# Interface substitutions in a nanobody designed against a HicB family antitoxin

The target was a type II toxin-antitoxin system HicB family antitoxin from Chloroflexota, possibly a single domain of it.

Target sequence: MTRYRLPIEIQFLEEGYYLATSPALPGFLVQAETVEEVLRLAPGVAQRLIEAMREKGVPLPQALQSIEPPFHAELLVPV

Starting nanobody, numbered sequentially along the chain: QVQLAESGGGLVQAGGSLRLSCAASGRTSDIGIMGWFRQAPGKERDFVAGIILLIGSTYYADSVKGRFTITRDNYKNTLYLQMDSLKPEDTAVYYCKGIYWDYSSNRPKYVWGQGTLVTVSS

Modelled complex:
């Protein structure tokens, strides 16, 4: 199984919803009511986008780096 | 670029139904998110319903949940809003919004339609 590092940026829109984009995956777009829901949906959207690129024979962006253990992750912790 | 055009608005009695359409044209393959908003006279534009196109996930404002259904037809590049059990409070100009990725600027861009008026009479 190949895993990719997907950095995401989540911004709050004036309509009251959050939008996620990725500097490593052009075309990645996720919108949801909460940051938590954005994070829940993000892997599926990214996976579908990567699958669509492979089906069309489009090379993955160079910035989308595959990773192997050890993994490093960051969490958003509400307090 | 991407353009959106709404249609299907009109006058309907309370309890009735109406279906709005939003036709997308231009570089429609880059659209990732579509949705509906509405603006009643003298009020702010409010969210109604949205869809994440790649996974088909839909979400709705509480005020329309169970009454409105968002769907789309990929072959026609058209987004629909089925509005059932309409109330006078649903009277507004309804706008279609799209979020697409602009590869030339490498950032998300927003596009709005011109709006279509829905009037629900008591």
């Amino acid at each position: 199984m190949t895993r990719y590092r997907l950095p995401i940026e989540i911004q709050f829109l004036e309509e009251g919803y959050y939008l996620a984009t990725s500097p490593a995956l052009p075309g990645f777009l996720v919108q949801a009511e909460t940051v938590e829901e954005v994070l829940r949906l993000a892997p599926g959207v990214a996976q579908r986008l990567i699958e669509a690129m492979r089906e069309k024979g489009v090379p993955l962006p160079q910035a989308l780096q595959s990773i192997e253990p050890p993994f490093h992750a960051e969490l958003l912790v509400p307090v | 670029q991407v353009q959106l055009a709404e249609s299907g608005g009109g006058l309907v009695q309370a309890g009735g139904s109406l279906r709005l359409s939003c036709a997308a044209s231009g570089r429609t393959s880059d659209i990732g998110i579509m949705g509906w908003f509405r603006q009643a006279p003298g009020k702010e534009r409010d969210f109604v319903a949205g869809i994440i196109l790649l996974i088909g996930s839909t979400y709705y404002a509480d005020s329309v949940k169970g009454r409105f259904t968002i769907t789309r037809d990929n072959y026609k590049n058209t987004l629909y809003l089925q509005m059932d059990s309409l109330k006078p409070e649903d009277t507004a100009v309804y706008y279609c919004k799209g979020i697409y990725w602009d590869y030339s600027s490498n950032r998300p861009k927003y596009v709005w339609g011109q709006g279509t008026l829905v009037t629900v009479s008591s």

All structures and effects on binding described here were computed predictions rather than measurements.

## Ser57Ile/Tyr103Asp/Asn106Ile

In the starting design, the initial reference, CDR2 Ser57 grazed target Leu41, while in CDR3 Tyr103 packed against target Pro26 and Asn106 brushed it. The substitutions were predicted to be strongly unfavorable for binding. No reliable pose emerged, so the cause was unclear, although a charged aspartate would poorly replace a ring lying against proline.

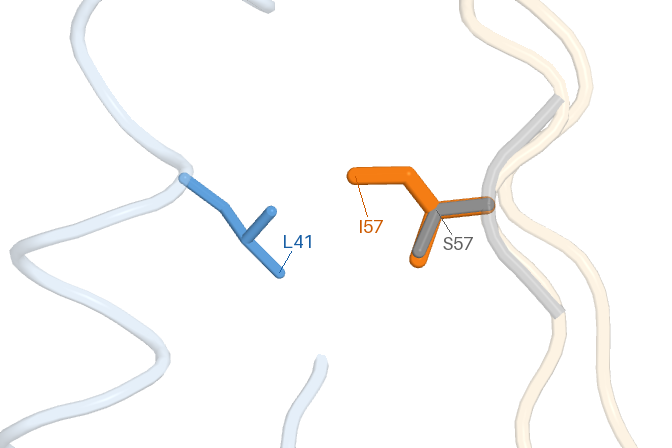
Ser57Ile near target Leu41, overlaid on the reference pose, with the old side chain gray, the new one orange and target residues blue. Only one of the repeated predictions is pictured each time, with dashes for its possible hydrogen bonds; the text follows the consensus of the predictions, so the two can differ.

## Tyr103Thr/Lys109Tyr

This mutant replaced the ring on target Pro26 together with CDR3 Lys109, which had no persistent target contact. Predicted binding fell sharply. Neither new residue engaged the target, binder Trp101 lost target Thr21, and binder Pro108 lost target Leu19 and Thr21. Tyr103 may have anchored the loop, although an effect of Tyr109 could not be excluded.

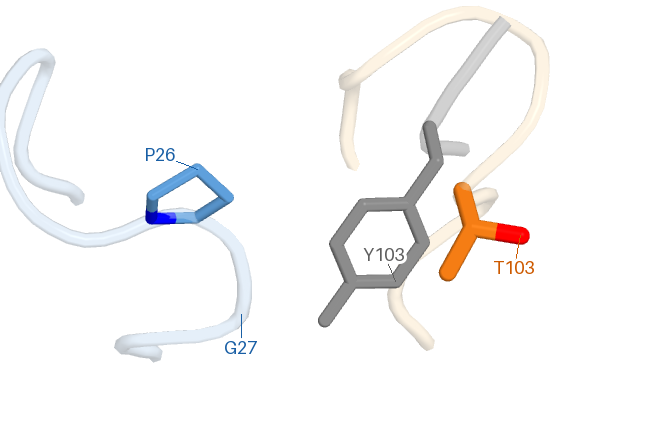
Tyr103Thr with target Pro26 and Gly27.

## Lys109Gly

Here the noncontacting Lys109 was replaced alone. The mutant was predicted to outperform the reference and became the new reference. Gly109 made no lasting contact either, so contacts did not explain the gain; glycine may have allowed a backbone conformation that suited CDR3.

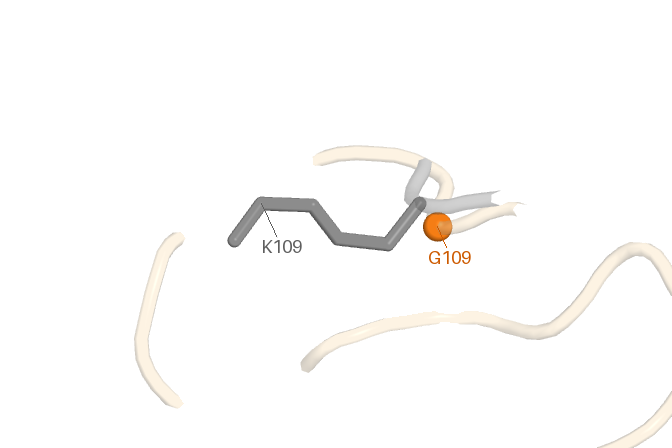
Lys109Gly, with no target residue close enough to be drawn.

## Ile33Leu/Tyr110Ser

CDR1 Ile33 lay against target Leu29, Val30 and Gln31, and CDR3 Tyr110 against target Leu19. The pair was unfavorable for predicted binding. Leu33 kept the same partners, whereas Ser110 left the target, and packing shifted around CDR2 and the framework. Loss of aromatic cover over target Leu19 was a plausible cause, but was not isolated.

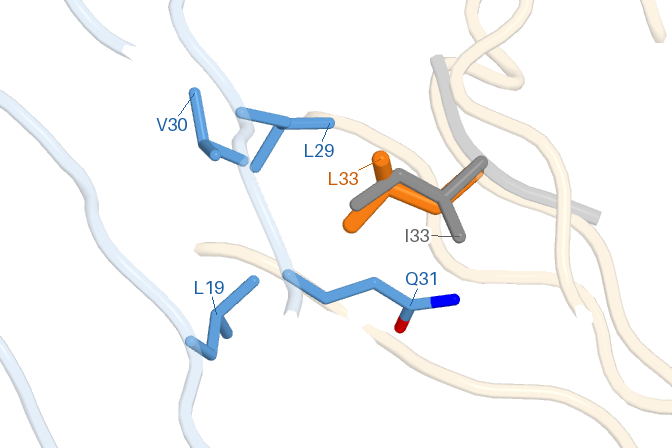
Ile33Leu with target Leu19, Leu29, Val30 and Gln31.

## Ser57Trp/Tyr59Asn/Tyr100Trp

CDR2 Tyr59 packed against target Tyr17 and Gln31 and hydrogen-bonded to the latter. Ser57 only skimmed target Leu41, as CDR3 Tyr100 did target Leu29. With these substitutions, modelled binding dropped steeply. Trp57 reached Gly44 and Val45 in the target helix, Asn59 made only glancing contacts, and Trp100 made no stable one. The pose shifted and binder Ile99 lost target Leu19 and Leu29, suggesting that added bulk displaced the nanobody from the target strands.

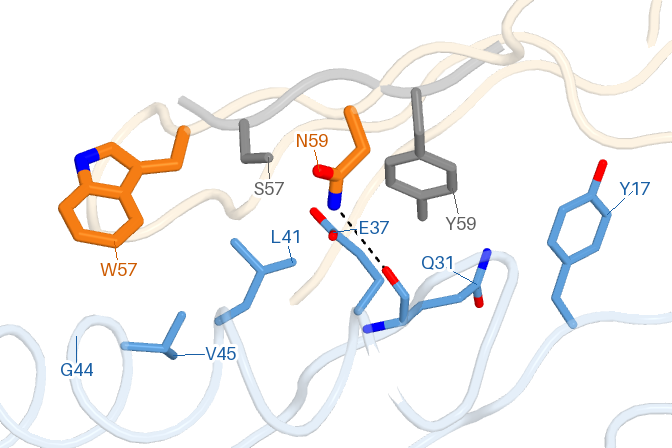
Tyr59Asn and Ser57Trp with target Tyr17, Gln31, Glu37, Leu41, Gly44 and Val45.

## Gly32Thr/Leu54Val

CDR1 Gly32 sat at the edge of target Leu29, and CDR2 Leu54 packed against Leu49 in the target helix. The mutant was predicted to underperform the reference by a wide margin. Thr32 packed against target Leu29, but binder Ile99 lost that residue, and Val54 met target Val45 and Arg48 instead of Leu49. Threonine may have crowded the strand, or valine may have been too short.

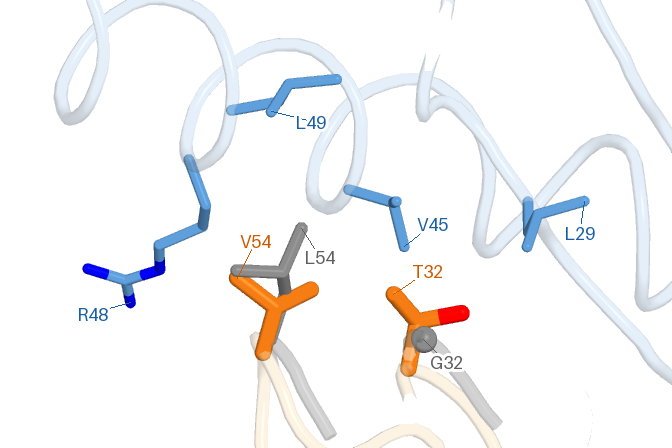
Leu54Val and Gly32Thr with target Leu29, Val45, Arg48 and Leu49.

## Ile52Phe

CDR2 Ile52 rested against target Val30 in the reference. Its replacement was strongly unfavorable for predicted binding. Phe52 kept target Val30 and added Leu41, but binder Tyr59 no longer packed against target Tyr17 or Gln31. The rigid ring was probably too large for the space between the target's strand and helix.

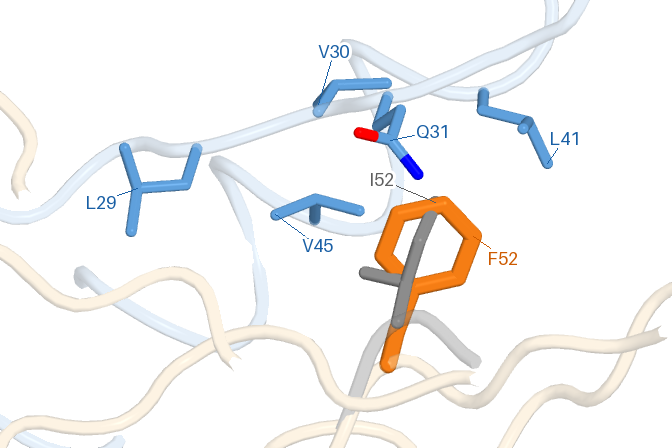
Ile52Phe with target Leu29, Val30, Gln31, Leu41 and Val45.

## Tyr59Ala/Tyr100Met/Pro108Trp

Tyr59 engaged target Tyr17 and Gln31, Tyr100 lightly touched target Leu29, and CDR3 Pro108 lay on target Leu19 and Thr21. Predicted binding went down markedly. The complex could not be modelled with confidence, leaving the cause unresolved. Exchanging a compact, backbone-constraining proline for tryptophan may have disrupted the fit of CDR3.

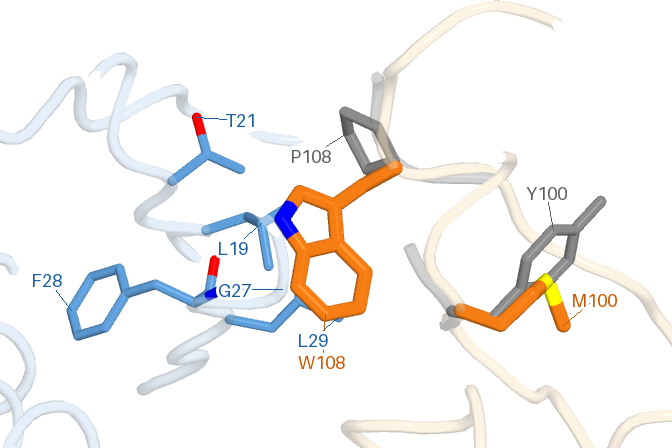
Pro108Trp and Tyr100Met, overlaid on the reference pose, with target Leu19, Thr21, Gly27, Phe28 and Leu29.

## Trp101Tyr/Tyr103Phe

CDR3 Trp101 spanned target Thr21, Pro26, Gly27 and Leu29, beside Tyr103 on target Pro26. The binder carrying both substitutions was predicted to underperform the reference. Phe103 retained target Pro26 and added Gly27, while Tyr101 no longer reached target Thr21. The broader indole probably covered this patch better, although the lost hydroxyl at 103 could also have mattered.

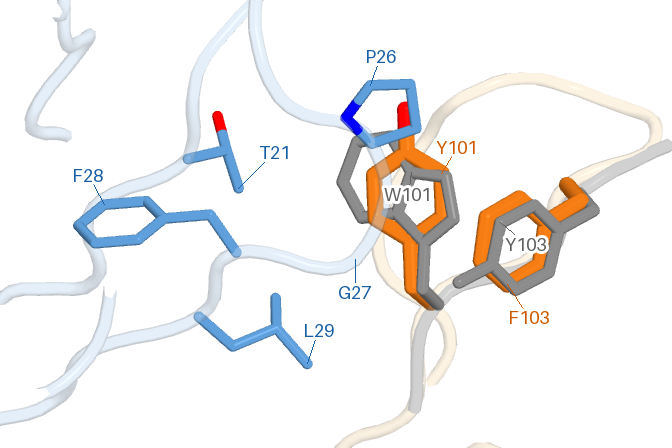
Trp101Tyr and Tyr103Phe with target Thr21, Pro26, Gly27, Phe28 and Leu29.

## Ser57His/Tyr59Gly

Ser57 made only marginal contact with target Leu41, whereas Tyr59 packed against target Tyr17 and Gln31 and hydrogen-bonded to Gln31. The pair was predicted to be favorable for binding and was carried forward. His57 packed against target Leu41, and Gly59 lost contact. Binder Phe37 took over from Phe47 on target Tyr17, Phe47 met target Glu33, and Ile55 gained target Arg48. Histidine's moderate size and the room left by tyrosine may together have let the binder settle. Since earlier mutants lacking Tyr59 fared poorly, the benefit may have been specific to this combination.

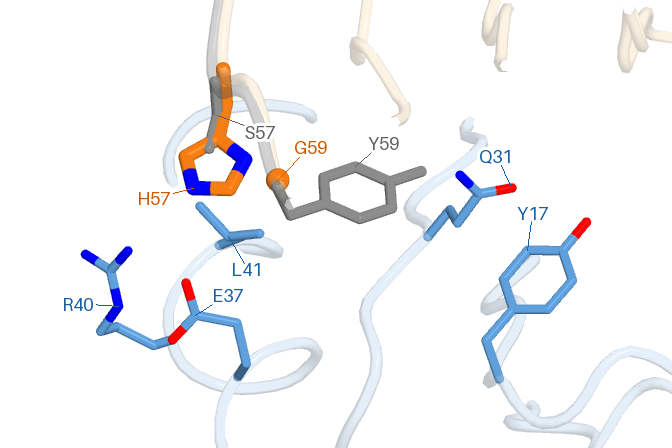
Ser57His and Tyr59Gly with target Tyr17, Gln31, Glu37, Arg40 and Leu41.

## Ile33Tyr

Ile33 still packed along the target strand from Leu29 to Gln31. With tyrosine in its place, computed binding fell sharply. Tyr33 hydrogen-bonded to and packed against target Gln31 but gave up Leu29 and Val30. Binder Ile52 also lost target Val30, and binder Lys97 lost a hydrogen bond to target Tyr17. The new polar contact apparently could not offset the disturbed nonpolar packing.

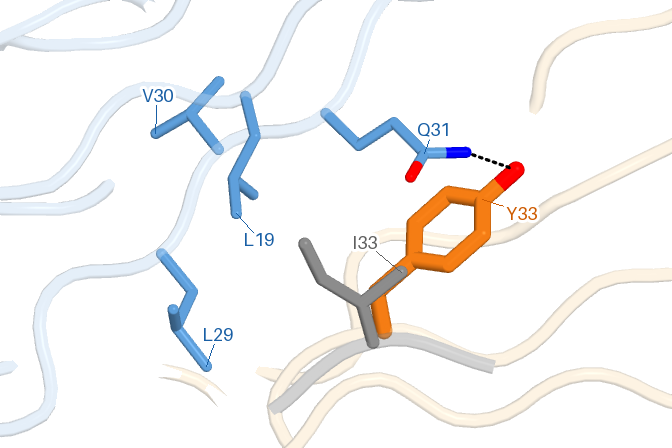
Ile33Tyr with target Leu19, Leu29, Val30 and Gln31.

## Ile33Val/Ile99Thr/Tyr100Met

Ile33 contacted target Leu29, Val30 and Gln31, CDR3 Ile99 packed against target Leu19 and Leu29, and Tyr100 grazed Leu29. This mutant outperformed the reference in predicted binding and replaced it. Val33 kept target Leu29 and Gln31, Thr99 kept the partners of isoleucine, and Met100 remained peripheral. The backbone of binder Met34 now hydrogen-bonded to target Gln31, while binder Phe47 formed a main-chain hydrogen bond with target Glu15 and regained target Tyr17. Smaller β-branched side chains may have permitted a closer approach.

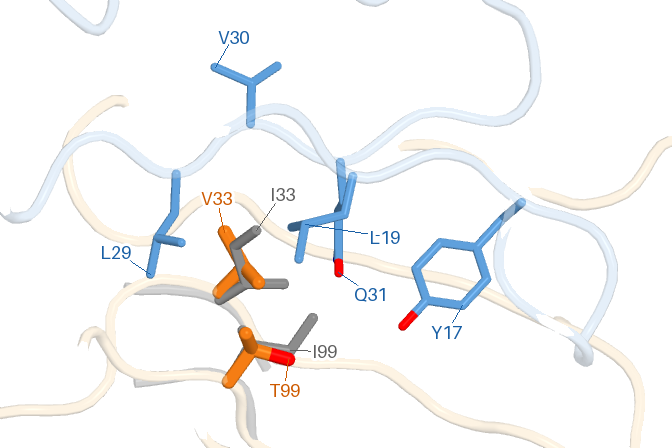
Ile33Val and Ile99Thr with target Tyr17, Leu19, Leu29, Val30 and Gln31.

## Ile55Trp/Pro108Met

CDR2 Ile55 packed against target Val45 and Arg48, and Pro108 against target Leu19 and Thr21. The substitutions were predicted to be highly unfavorable for binding. No dependable pose was obtained, as with the earlier mutant lacking Pro108. The proline may have been needed to shape CDR3, though tryptophan could equally have crowded the target helix.

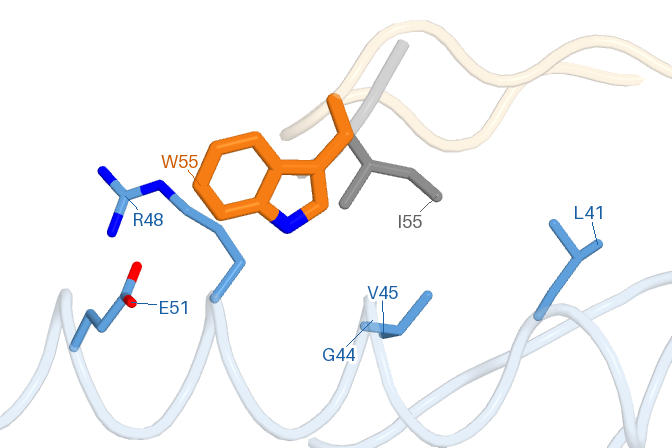
Ile55Trp, overlaid on the reference pose, with target Leu41, Gly44, Val45, Arg48 and Glu51.

## Met100Tyr

This reversion replaced Met100, which only brushed target Leu29. Predicted binding stayed about the same, and methionine was retained. Tyr100 was equally peripheral, suggesting that the earlier gain arose from Ile33Val, Ile99Thr or both.

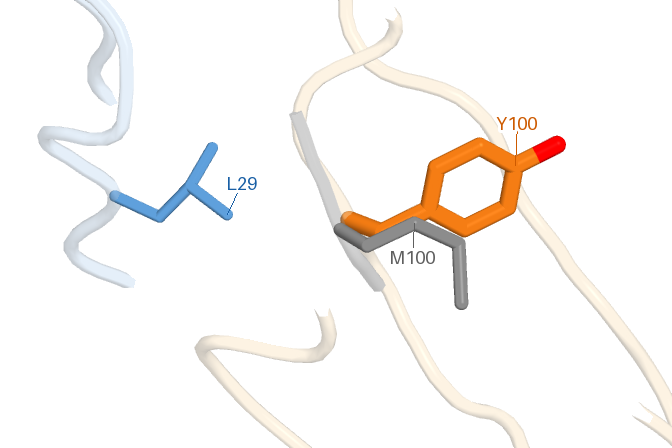
Met100Tyr with target Leu29.

## Ile51Leu/Leu54Phe/Tyr110Leu

CDR2 Ile51 grazed target Gln31, Leu54 packed against target Arg48 and Leu49, and Tyr110 covered target Leu13 and Leu19. The mutant fell far short of the reference in predicted binding. Leu51 and Phe54 kept the same partners, but Leu110 lost contact, as serine had. Binder Ile52 and Ile55 also lost target Val45 and Arg48, respectively. Phenylalanine may have pushed CDR2 off the helix, and position 110 seemed to need tyrosine's reach.

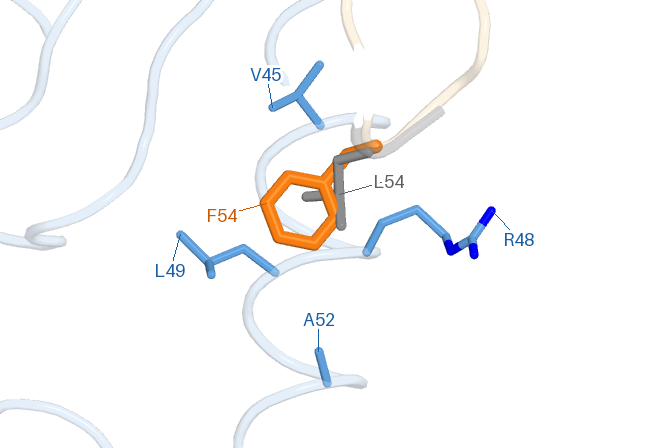
Leu54Phe with target Val45, Arg48, Leu49 and Ala52.

## Gly50Lys/Lys97Gln/Tyr103Trp

CDR2 Gly50 lay just within reach of target Gln31, and Tyr103 packed against target Pro26. CDR3 Lys97 formed a salt bridge with target Glu15 and a hydrogen bond with target Tyr17. The combination was unfavorable for predicted binding. Lys50 packed against target Gln31 and hydrogen-bonded to its backbone, and Trp103 stayed on target Pro26. Gln97 kept the bond to target Tyr17 but not the salt bridge, and the backbone hydrogen bonds of binder Met34 and Phe47 disappeared. Lost charge pairing or added bulk at 50 could have been responsible.

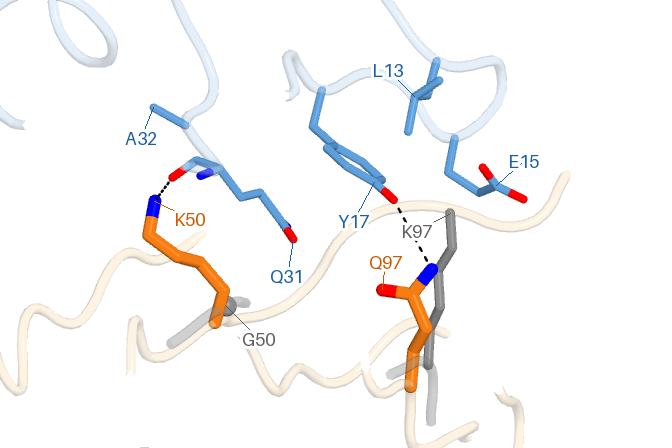
Lys97Gln and Gly50Lys with target Leu13, Glu15, Tyr17, Gln31 and Ala32.

## Final design

The best design carried Ile33Val/Ser57His/Tyr59Gly/Ile99Thr/Tyr100Met/Lys109Gly. Its interface was modelled with confidence, and it was predicted to bind far better than the starting nanobody.

Final sequence: QVQLAESGGGLVQAGGSLRLSCAASGRTSDIGVMGWFRQAPGKERDFVAGIILLIGHTGYADSVKGRFTITRDNYKNTLYLQMDSLKPEDTAVYYCKGTMWDYSSNRPGYVWGQGTLVTVSS

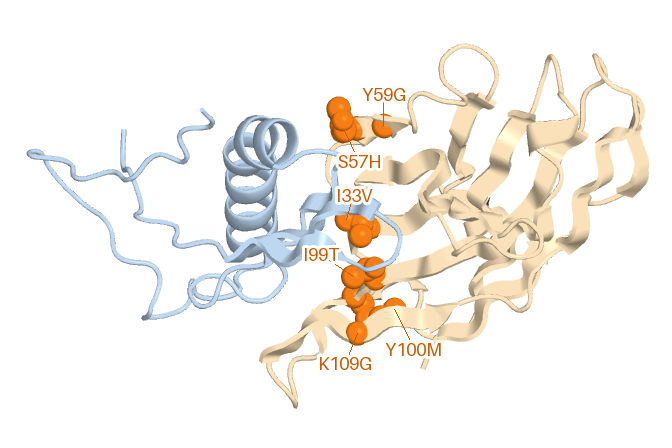
The final complex, with the target pale blue, the binder pale orange and side chains that differ from the start as orange spheres.

## Preferences of the target

On the target strands around Leu19, Leu29 and Gln31, the predictions favored compact, β-branched binder residues, Val33 and Thr99, accompanied by backbone hydrogen bonds from Met34 and Phe47. Broader cover came from binder Trp101 and Tyr103 around target Pro26, Pro108 on target Leu19 and Thr21, and Tyr110 on target Leu13 and Leu19.

Along the target helix from Leu41 to Leu49, they favored aliphatic Ile52, Leu54 and Ile55, with His57 paired with Gly59. Target Glu15 and Tyr17 were served by the positive charge of binder Lys97 and the framework rings of Phe37 and Phe47. Glycine was preferred to lysine at binder position 109, and position 100 accepted methionine or tyrosine.

The predictions most clearly disfavored tyrosine at binder position 33 and phenylalanine at 52, each tested alone. Evidence from combined substitutions also argued against large aromatics at 54, 55 and 57, removing the rings at 103 or 110, replacing Pro108 and neutralizing Lys97.